# Reading a minibinder interface on a rice thioredoxin domain

A tryptophan in a surface loop, just ahead of the cysteine pair typical of thioredoxins, is the landmark of this binding site. The target is the thioredoxin domain of the TPR repeat-containing thioredoxin TDX from Oryza sativa subsp. japonica, and its partner is a helical minibinder of 63 residues. Nothing here is measured at the bench: every structure and every outcome is a computed prediction.

Target sequence: EKQRKHAEEVSAASAALKDGDVIAIHSSSELDTKLKAASSLSRLVVLYFTAAWCGPCRFIGPVCKSLAEKHRNVVFLKVDIDELNSVAYRWNVSSVPSFFFVRNGKEIDKVVGADKNGLERKVAQHGS

Starting binder: GPSAEVAAYFRLLKRKARELLAEREYEEAAQTMDLLMFLGRRFGDERRARRFQREVARAVRAQ

In silico complex, binder last:
């Protein structure tokens, strides 16, 4: 019974996440749902903050998508700070692009700026 | 509310920019200023944002 209920929770959490792609987040409650799902599956989250006016984001966005395709066990989430100012504030975002590495709802590492090599290294490092 | 959160975010960004300047992280400070200026324009507080931008420019020049 306990193991059966856990298996159902794992299946629901997996269904809430889209492996191999970057998931665009459009509300604070959606972010909370995705973080909880990833946490219940013990998966690393890469939380990417971007903005339409951010030139460097044009370069690093495709890198982030490629990493999502390569590291299907890692959950990649994207937040547009123009759309979700309160989320950006909650995460203390002070520049874009910024990437937060999250486990169990907590930041464990960060990449600031369009640092392709740093992002790739830390995804590999934390995404085991 | 949103107005209180925006004011808090402005304070956070100003504090971060000053911290980055003290650490001589000028490129990141400039990126933080871009965000602060965007918020100033979006929420009708551009004059205050420009005043702080001038403060930052003076601090960089004095380095």
């Amino acid at each position: 019974e306990k193991q059966r209920k856990h298996a159902e929770e794992v299946s629901a959490a997996s269904a809430a996440l889209k492996d191999g792609d970057v998931i665009a987040i459009h509300s604070s409650s959606e972010l909370d749902t995705k973080l909880k799902a990833a946490s219940s599956l013990s998966r690393l989250v890469v939380l990417y903050f971007t903005a339409a006016w951010c030139g460097p984001c044009r370069f690093i966005g495709p890198v982030c998508k490629s990493l999502a395709e390569k590291h299907r066990n890692v959950v990649f989430l994207k937040v547009d700070i123009d759309e979700l100012n309160s989320v950006a504030y909650r995460w203390n975002v002070s520049s874009v692009p910024s990437f937060f590495f999250v486990r169990n709802g907590k930041e464990i590492d960060k990449v600031v700026g369009a640092d392709k090599n740093g992002l790739e290294r830390k995804v590999a490092q934390h995404g085991s | 509310g949103p107005s209180a959160e925006v004011a808090a975010y402005f304070r956070l960004l100003k504090r971060k920019a000053r911290e980055l300047l003290a650490e001589r992280e000028y490129e990141e400070a400039a990126q933080t200023m871009d965000l602060l200026m965007f918020l100033g324009r979006r929420f009708g507080d551009e004059r205050r944002a420009r005043r702080f931008q001038r403060e930052v420019a003076r601090a960089v020049r004095a380095q």

The tryptophan is target W53. The site also includes the loop residues I81 and D82, a helix bearing N85, S86, A88 and Y89, a loop from N92 to P97, and V112 and G113 at the end of a strand. The binder faces this surface with helices 1 and 2. Each variant is built on the current lead, the best design so far, and compared with it.

## The helix faces along the target's 92–97 loop

The predicted affinity conferred by L35->F trails that of the current lead, which for now is the starting design. Binder L35, on helix 2, sits among target W53, I81 and S94. With phenylalanine there, the binder cannot be placed reliably, so there are no new contacts to read. A rigid ring may be too bulky for a space that suits leucine. L35 stays.

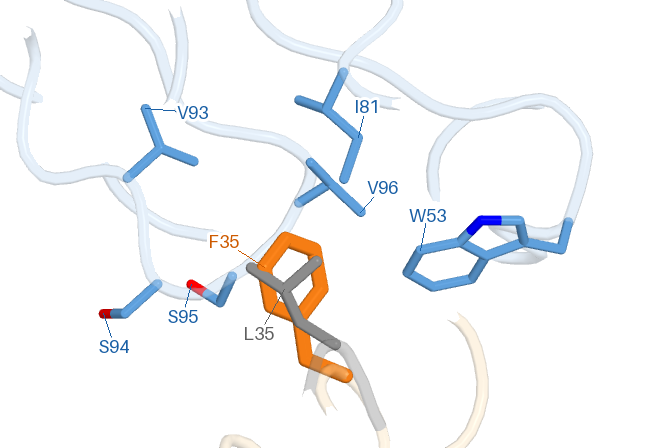
Binder L35->F, with the old side chain in gray, the new one in orange, and target W53, I81, V93, S94, S95 and V96 in blue. Only one of the repeated predictions is pictured each time, with dashes for its possible hydrogen bonds; only those that persist from model to model count as bonds in the text.

Should Y9->W be made, recognition of the target is expected to continue essentially unaltered. Binder Y9, on helix 1, lies against target A88 and Y89 and forms a hydrogen bond to the backbone of V93. Tryptophan, also an aromatic hydrogen bond donor, does the same and reaches target N85 too. Meanwhile binder L12 loses target Y89 and binder L35 loses target I81, so gains and losses may cancel. The lead keeps Y9.

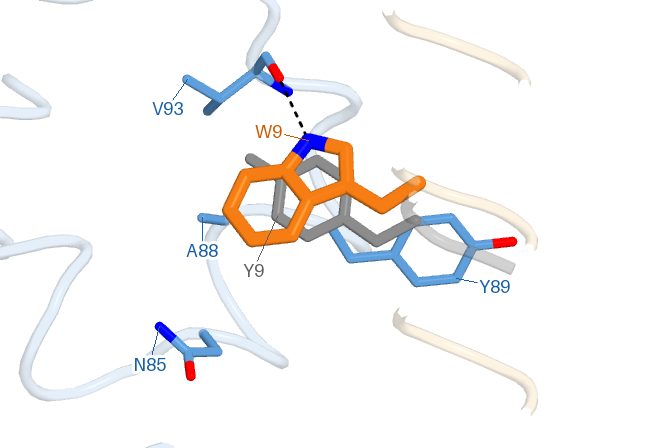
Binder Y9->W beside target N85, A88, Y89 and V93.

Q31->M, when placed in the current lead, favorably shifts predicted binding. The glutamine on binder helix 2 only grazes target S94 and S95, whereas methionine settles against S95. A flexible nonpolar chain can probably follow the loop's surface without the cost of stripping water from an amide. M31 is carried forward.

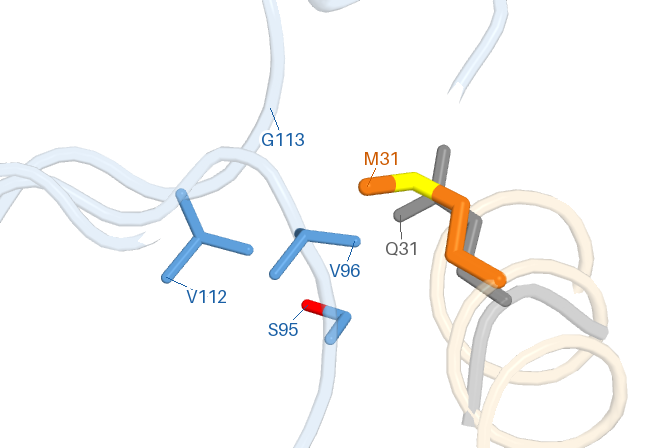
Binder Q31->M with target S95, V96, V112 and G113.

## The flanks at target D82 and N92, and the length of helix 2

Carrying R42->N, the binder forms a modelled interaction that is weaker than that of the current lead. Binder R42, late in helix 2, donates a hydrogen bond to the backbone of target D82, while asparagine finds no lasting partner. It is probably too short, and it also removes a positive charge near an acidic residue. R42 is retained.

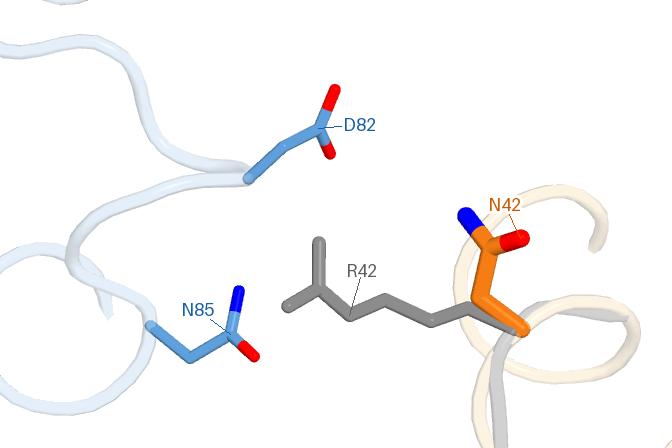
Binder R42->N near target D82 and N85.

Once L12->M is made, the binder is predicted to grip the target about as tightly as the current lead does. Leucine at this helix 1 position touches target Y89 and N92, and methionine keeps only N92. This suggests that its contact with Y89 contributes little, at least when another nonpolar chain fills the space. L12 remains.

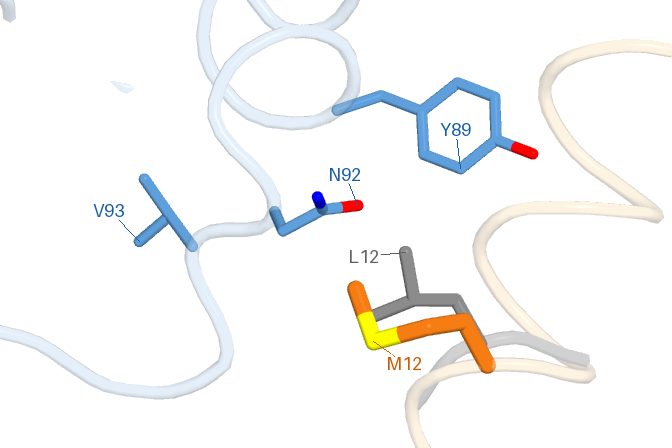
Binder L12->M with target Y89, N92 and V93.

The computed affinity conferred by F38->H exceeds that of the current lead. Binder F38, on helix 2, rests against target W53 and D82. Histidine keeps the W53 contact, and binder R42 now packs against D82. A smaller, more polar ring may be a better neighbor for the carboxylate and leave the arginine more room. H38 joins the lead.

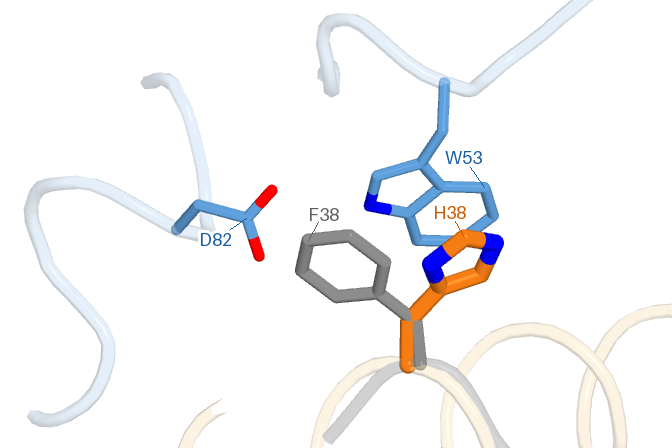
Binder F38->H beside target W53 and D82.

Should A29->L be made, recognition of the target is predicted to improve. Neither alanine nor leucine at this helix 2 position makes a persistent contact with the target, but nearby binder M31 gains one with target G113. The effect therefore looks indirect. Leucine may adjust the packing of the binder's own helices, though the contacts do not establish this. L29 is carried forward.

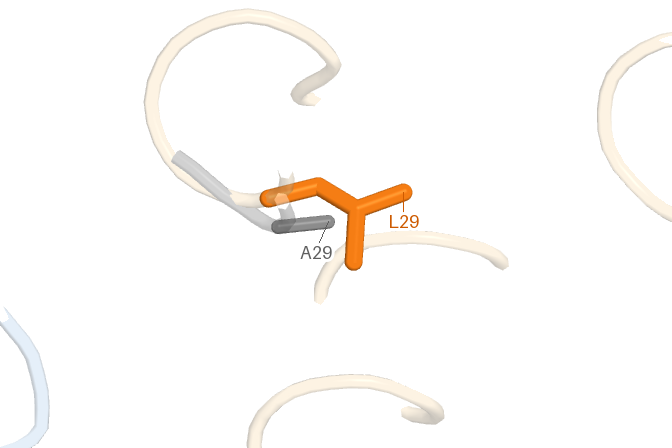
Binder A29->L, with no target residue close enough to be drawn.

H38->A, when placed in the current lead, leaves predicted binding about where it was. In the model of this lead, binder H38 both packs against and hydrogen-bonds to target W53 and D82. Alanine only touches W53, while binder L35 picks up target V93 and binder R42 gains a hydrogen bond to target N85. These adjustments may compensate. Since alanine does about as well as histidine, the earlier gain may owe more to removing phenylalanine than to adding hydrogen bonds. The lead keeps H38.

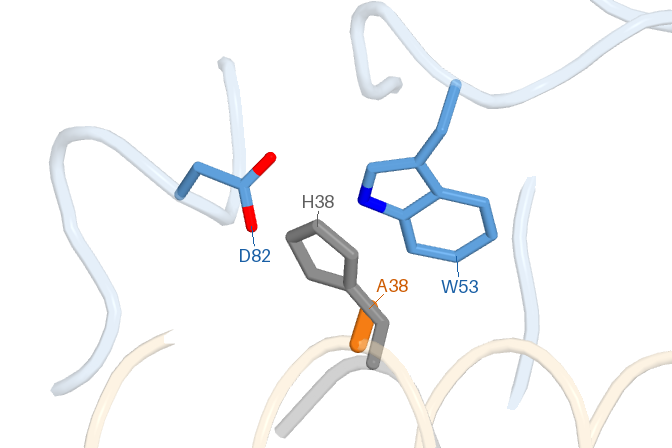
Binder H38->A with target W53 and D82.

## The target's Y89 helix and the loop at S94

Carrying Y9->N and L12->I together, the binder forms a predicted interaction that is far weaker than that of the current lead. On helix 1, binder N9 still touches target Y89 but loses A88 and the hydrogen bond to the V93 backbone. Binder I12 keeps target Y89 and gives up N92, and binder L35 loses target I81. Asparagine lacks the reach and surface of an aromatic ring, and beta-branched isoleucine suits a helix less well than leucine. Either could contribute, and this variant cannot separate them. Neither is kept.

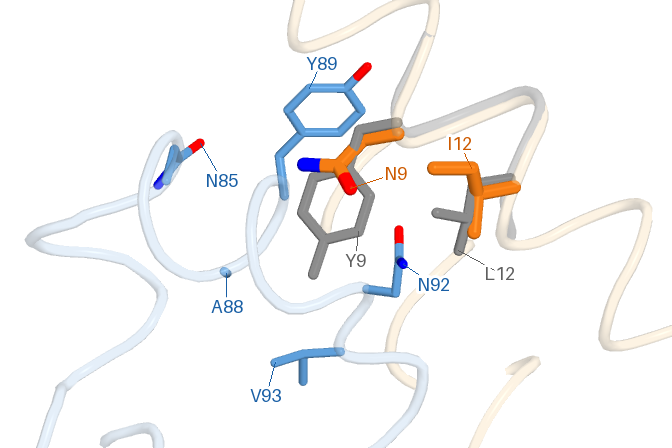
Binder Y9->N and L12->I with target N85, A88, Y89, N92 and V93.

Once E5->L and D45->L are made, the binder is expected to grip the target more tightly than the current lead does. Binder E5, early in helix 1, touches target S86 and Y89, and leucine extends that patch to N85. Binder position 45, on helix 3, makes no stable contact with the target before or after. The new contact is a tempting explanation, but each substitution also removes a negative charge, and this comparison alone credits neither. Both enter the lead.

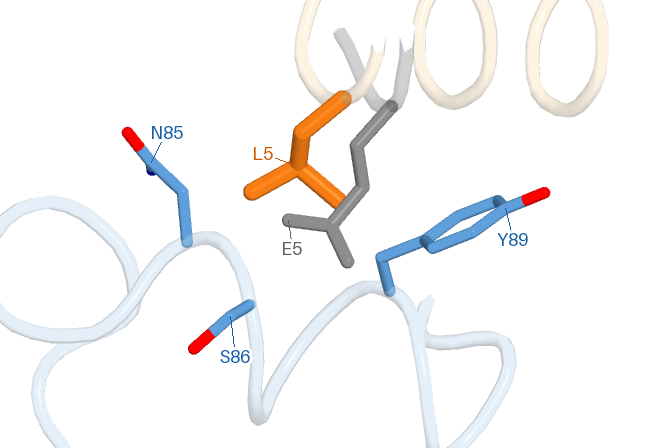
Binder E5->L against target N85, S86 and Y89.

The predicted affinity conferred by T32->Y falls far below that of the current lead. Binder T32, on helix 2, forms a hydrogen bond to the backbone of target S94, and the tyrosine variant yields no trustworthy arrangement of the complex. When so short a side chain reaches the other protein's backbone, the chains are close. Tyrosine also has a hydroxyl, but it sits at the end of a ring that probably cannot fit. T32 stays.

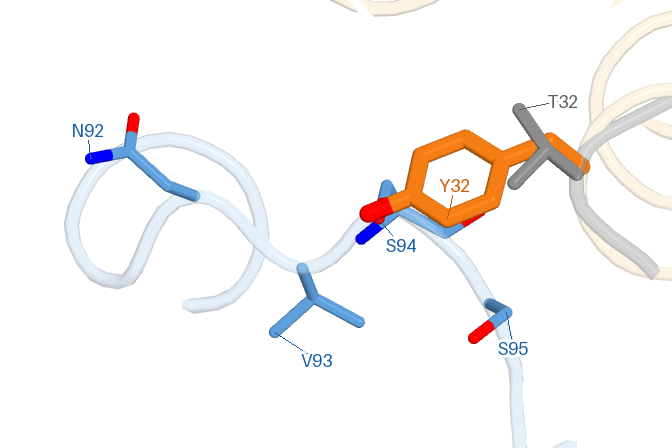
Binder T32->Y, laid onto the earlier design's pose, with target N92, V93, S94 and S95.

Should L5->E be made, modelled recognition of the target continues much as before. Restoring glutamate gives up target N85 and keeps S86 and Y89. Because binder L45 is still present, this variant helps untangle the earlier pair: D45->L probably supplies much of that gain. Target contacts do not explain why, and an effect on the binder's fold or charge is only a possibility. The lead keeps L5.

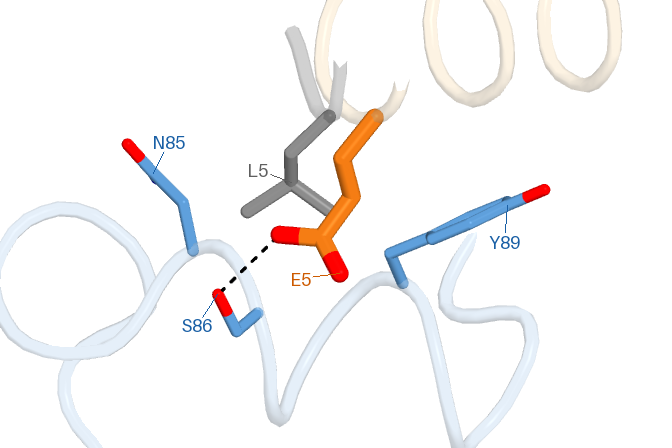
Binder L5->E beside target N85, S86 and Y89.

L5->F and T32->L, when placed together in the current lead, shift predicted binding sharply for the worse. Binder F5 touches target S86 and Y89 but no longer N85. Binder L32 rests against target S94 yet has no hydroxyl to bond with its backbone. Elsewhere, binder K16 loses target S94, binder H38 loses its hydrogen bonds to target W53 and D82, and binder D34 comes against W53, which suggests a shifted interface. Position 32 is the likelier cause, given the results of T32->Y and L5->E, but a cost from phenylalanine is not excluded. Both substitutions are dropped.

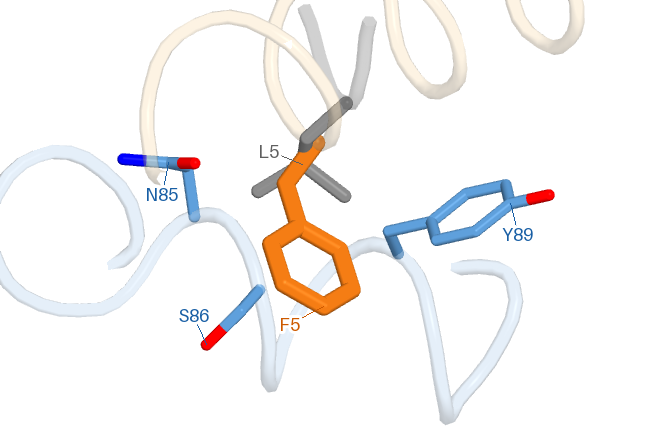
Binder L5->F with target N85, S86 and Y89.

## The middle of binder helix 1

Carrying L13->E, the binder forms a computed interaction that is far weaker than that of the current lead. Binder L13 lies against target S94, which binder K16, T32 and L35 also touch. With glutamate, the binder's position on the target becomes uncertain. A plausible reading is that this spot is shielded from water, making an unpaired charge costly. L13 is retained.

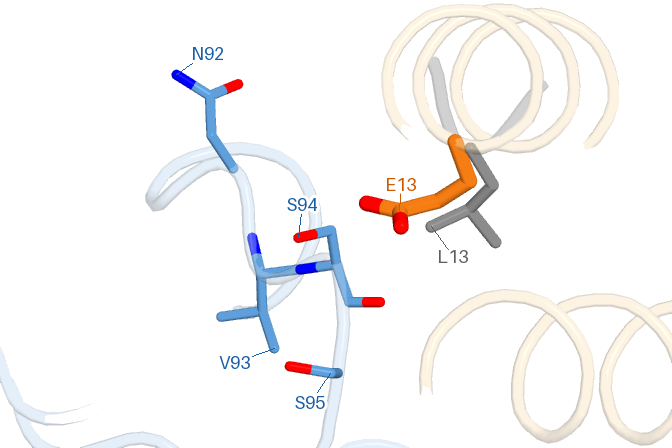
Binder L13->E, laid onto the earlier design's pose, with target N92, V93, S94 and S95.

Once L12->M is made in this later background, the binder is again predicted to hold the target about as tightly as the current lead does. As before, methionine keeps target N92 and lets go of Y89. Here binder R42 also loses its salt bridge and backbone hydrogen bond to target D82. The contacts do not explain why that costs so little, and it cautions against blaming the R42->N result on the lost hydrogen bond alone. L12 stays.

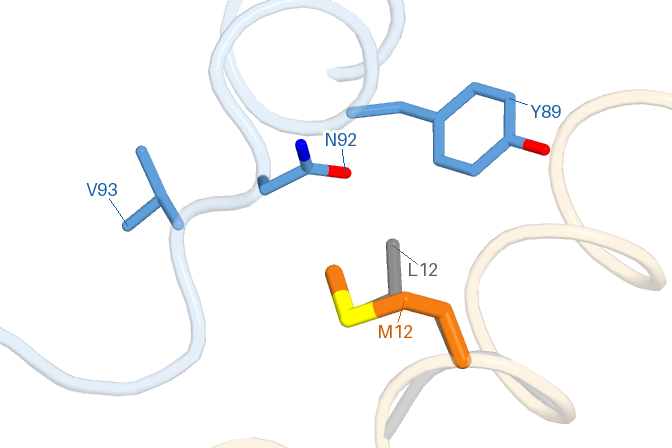
Binder L12->M near target Y89, N92 and V93.

The predicted affinity conferred by Y9->W roughly equals that of the current lead, as it did earlier. Tryptophan preserves tyrosine's contacts with target A88 and Y89 and the hydrogen bond to the V93 backbone. It adds target I81 and N85, while binder F43 loses N85. The larger ring seems to gain surface at a neighbor's expense, and the lead keeps Y9.

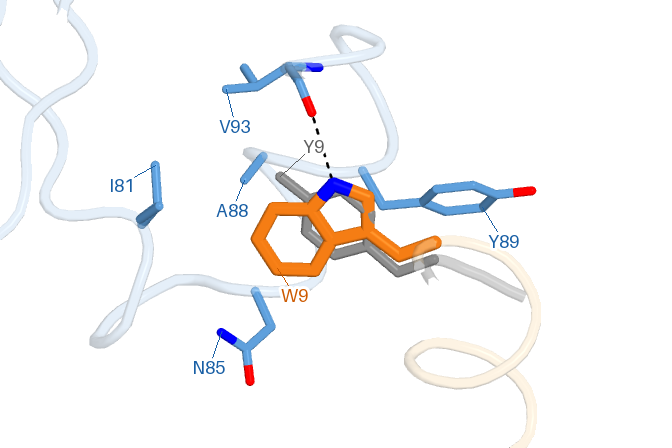
Binder Y9->W with target I81, N85, A88, Y89 and V93.

## The interface as a whole

The best design of the series carries E5->L, A29->L, Q31->M, F38->H and D45->L. It is predicted to bind far better than the starting design, and its interface is modelled with confidence.

Final binder: GPSALVAAYFRLLKRKARELLAEREYEELAMTMDLLMHLGRRFGLERRARRFQREVARAVRAQ

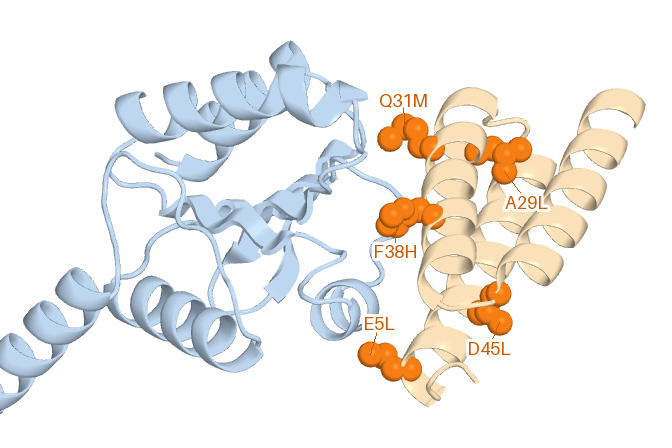
The whole final complex, with the target in pale blue, the binder in pale orange, and the side chains that differ from the start as orange spheres.

The predictions favor a close fit around target V93 and S94. Binder position 32 is best served by the small, hydrogen-bonding threonine, and positions 13 and 35 by leucine. Position 9 suits an aromatic residue, tyrosine or tryptophan, that can lie on the target helix and bond to the V93 backbone. Methionine at binder 31 extends the packing to target S95 and G113.

Near target W53 and D82, the models prefer the long, positive arginine at binder 42 and something smaller than phenylalanine at 38, either histidine or alanine. Binder position 5 accepts leucine or glutamate, and 12 accepts leucine or methionine. Leucine at 29, and probably at 45, is favored even without direct contact.

The predictions argue against bulky rings at binder 32 and 35, a negative charge at 13, and a short neutral side chain at 42. They also disfavor Y9->N with L12->I, and L5->F with T32->L, pairs that each give up a hydrogen bond to the backbone of the target's 92–97 loop.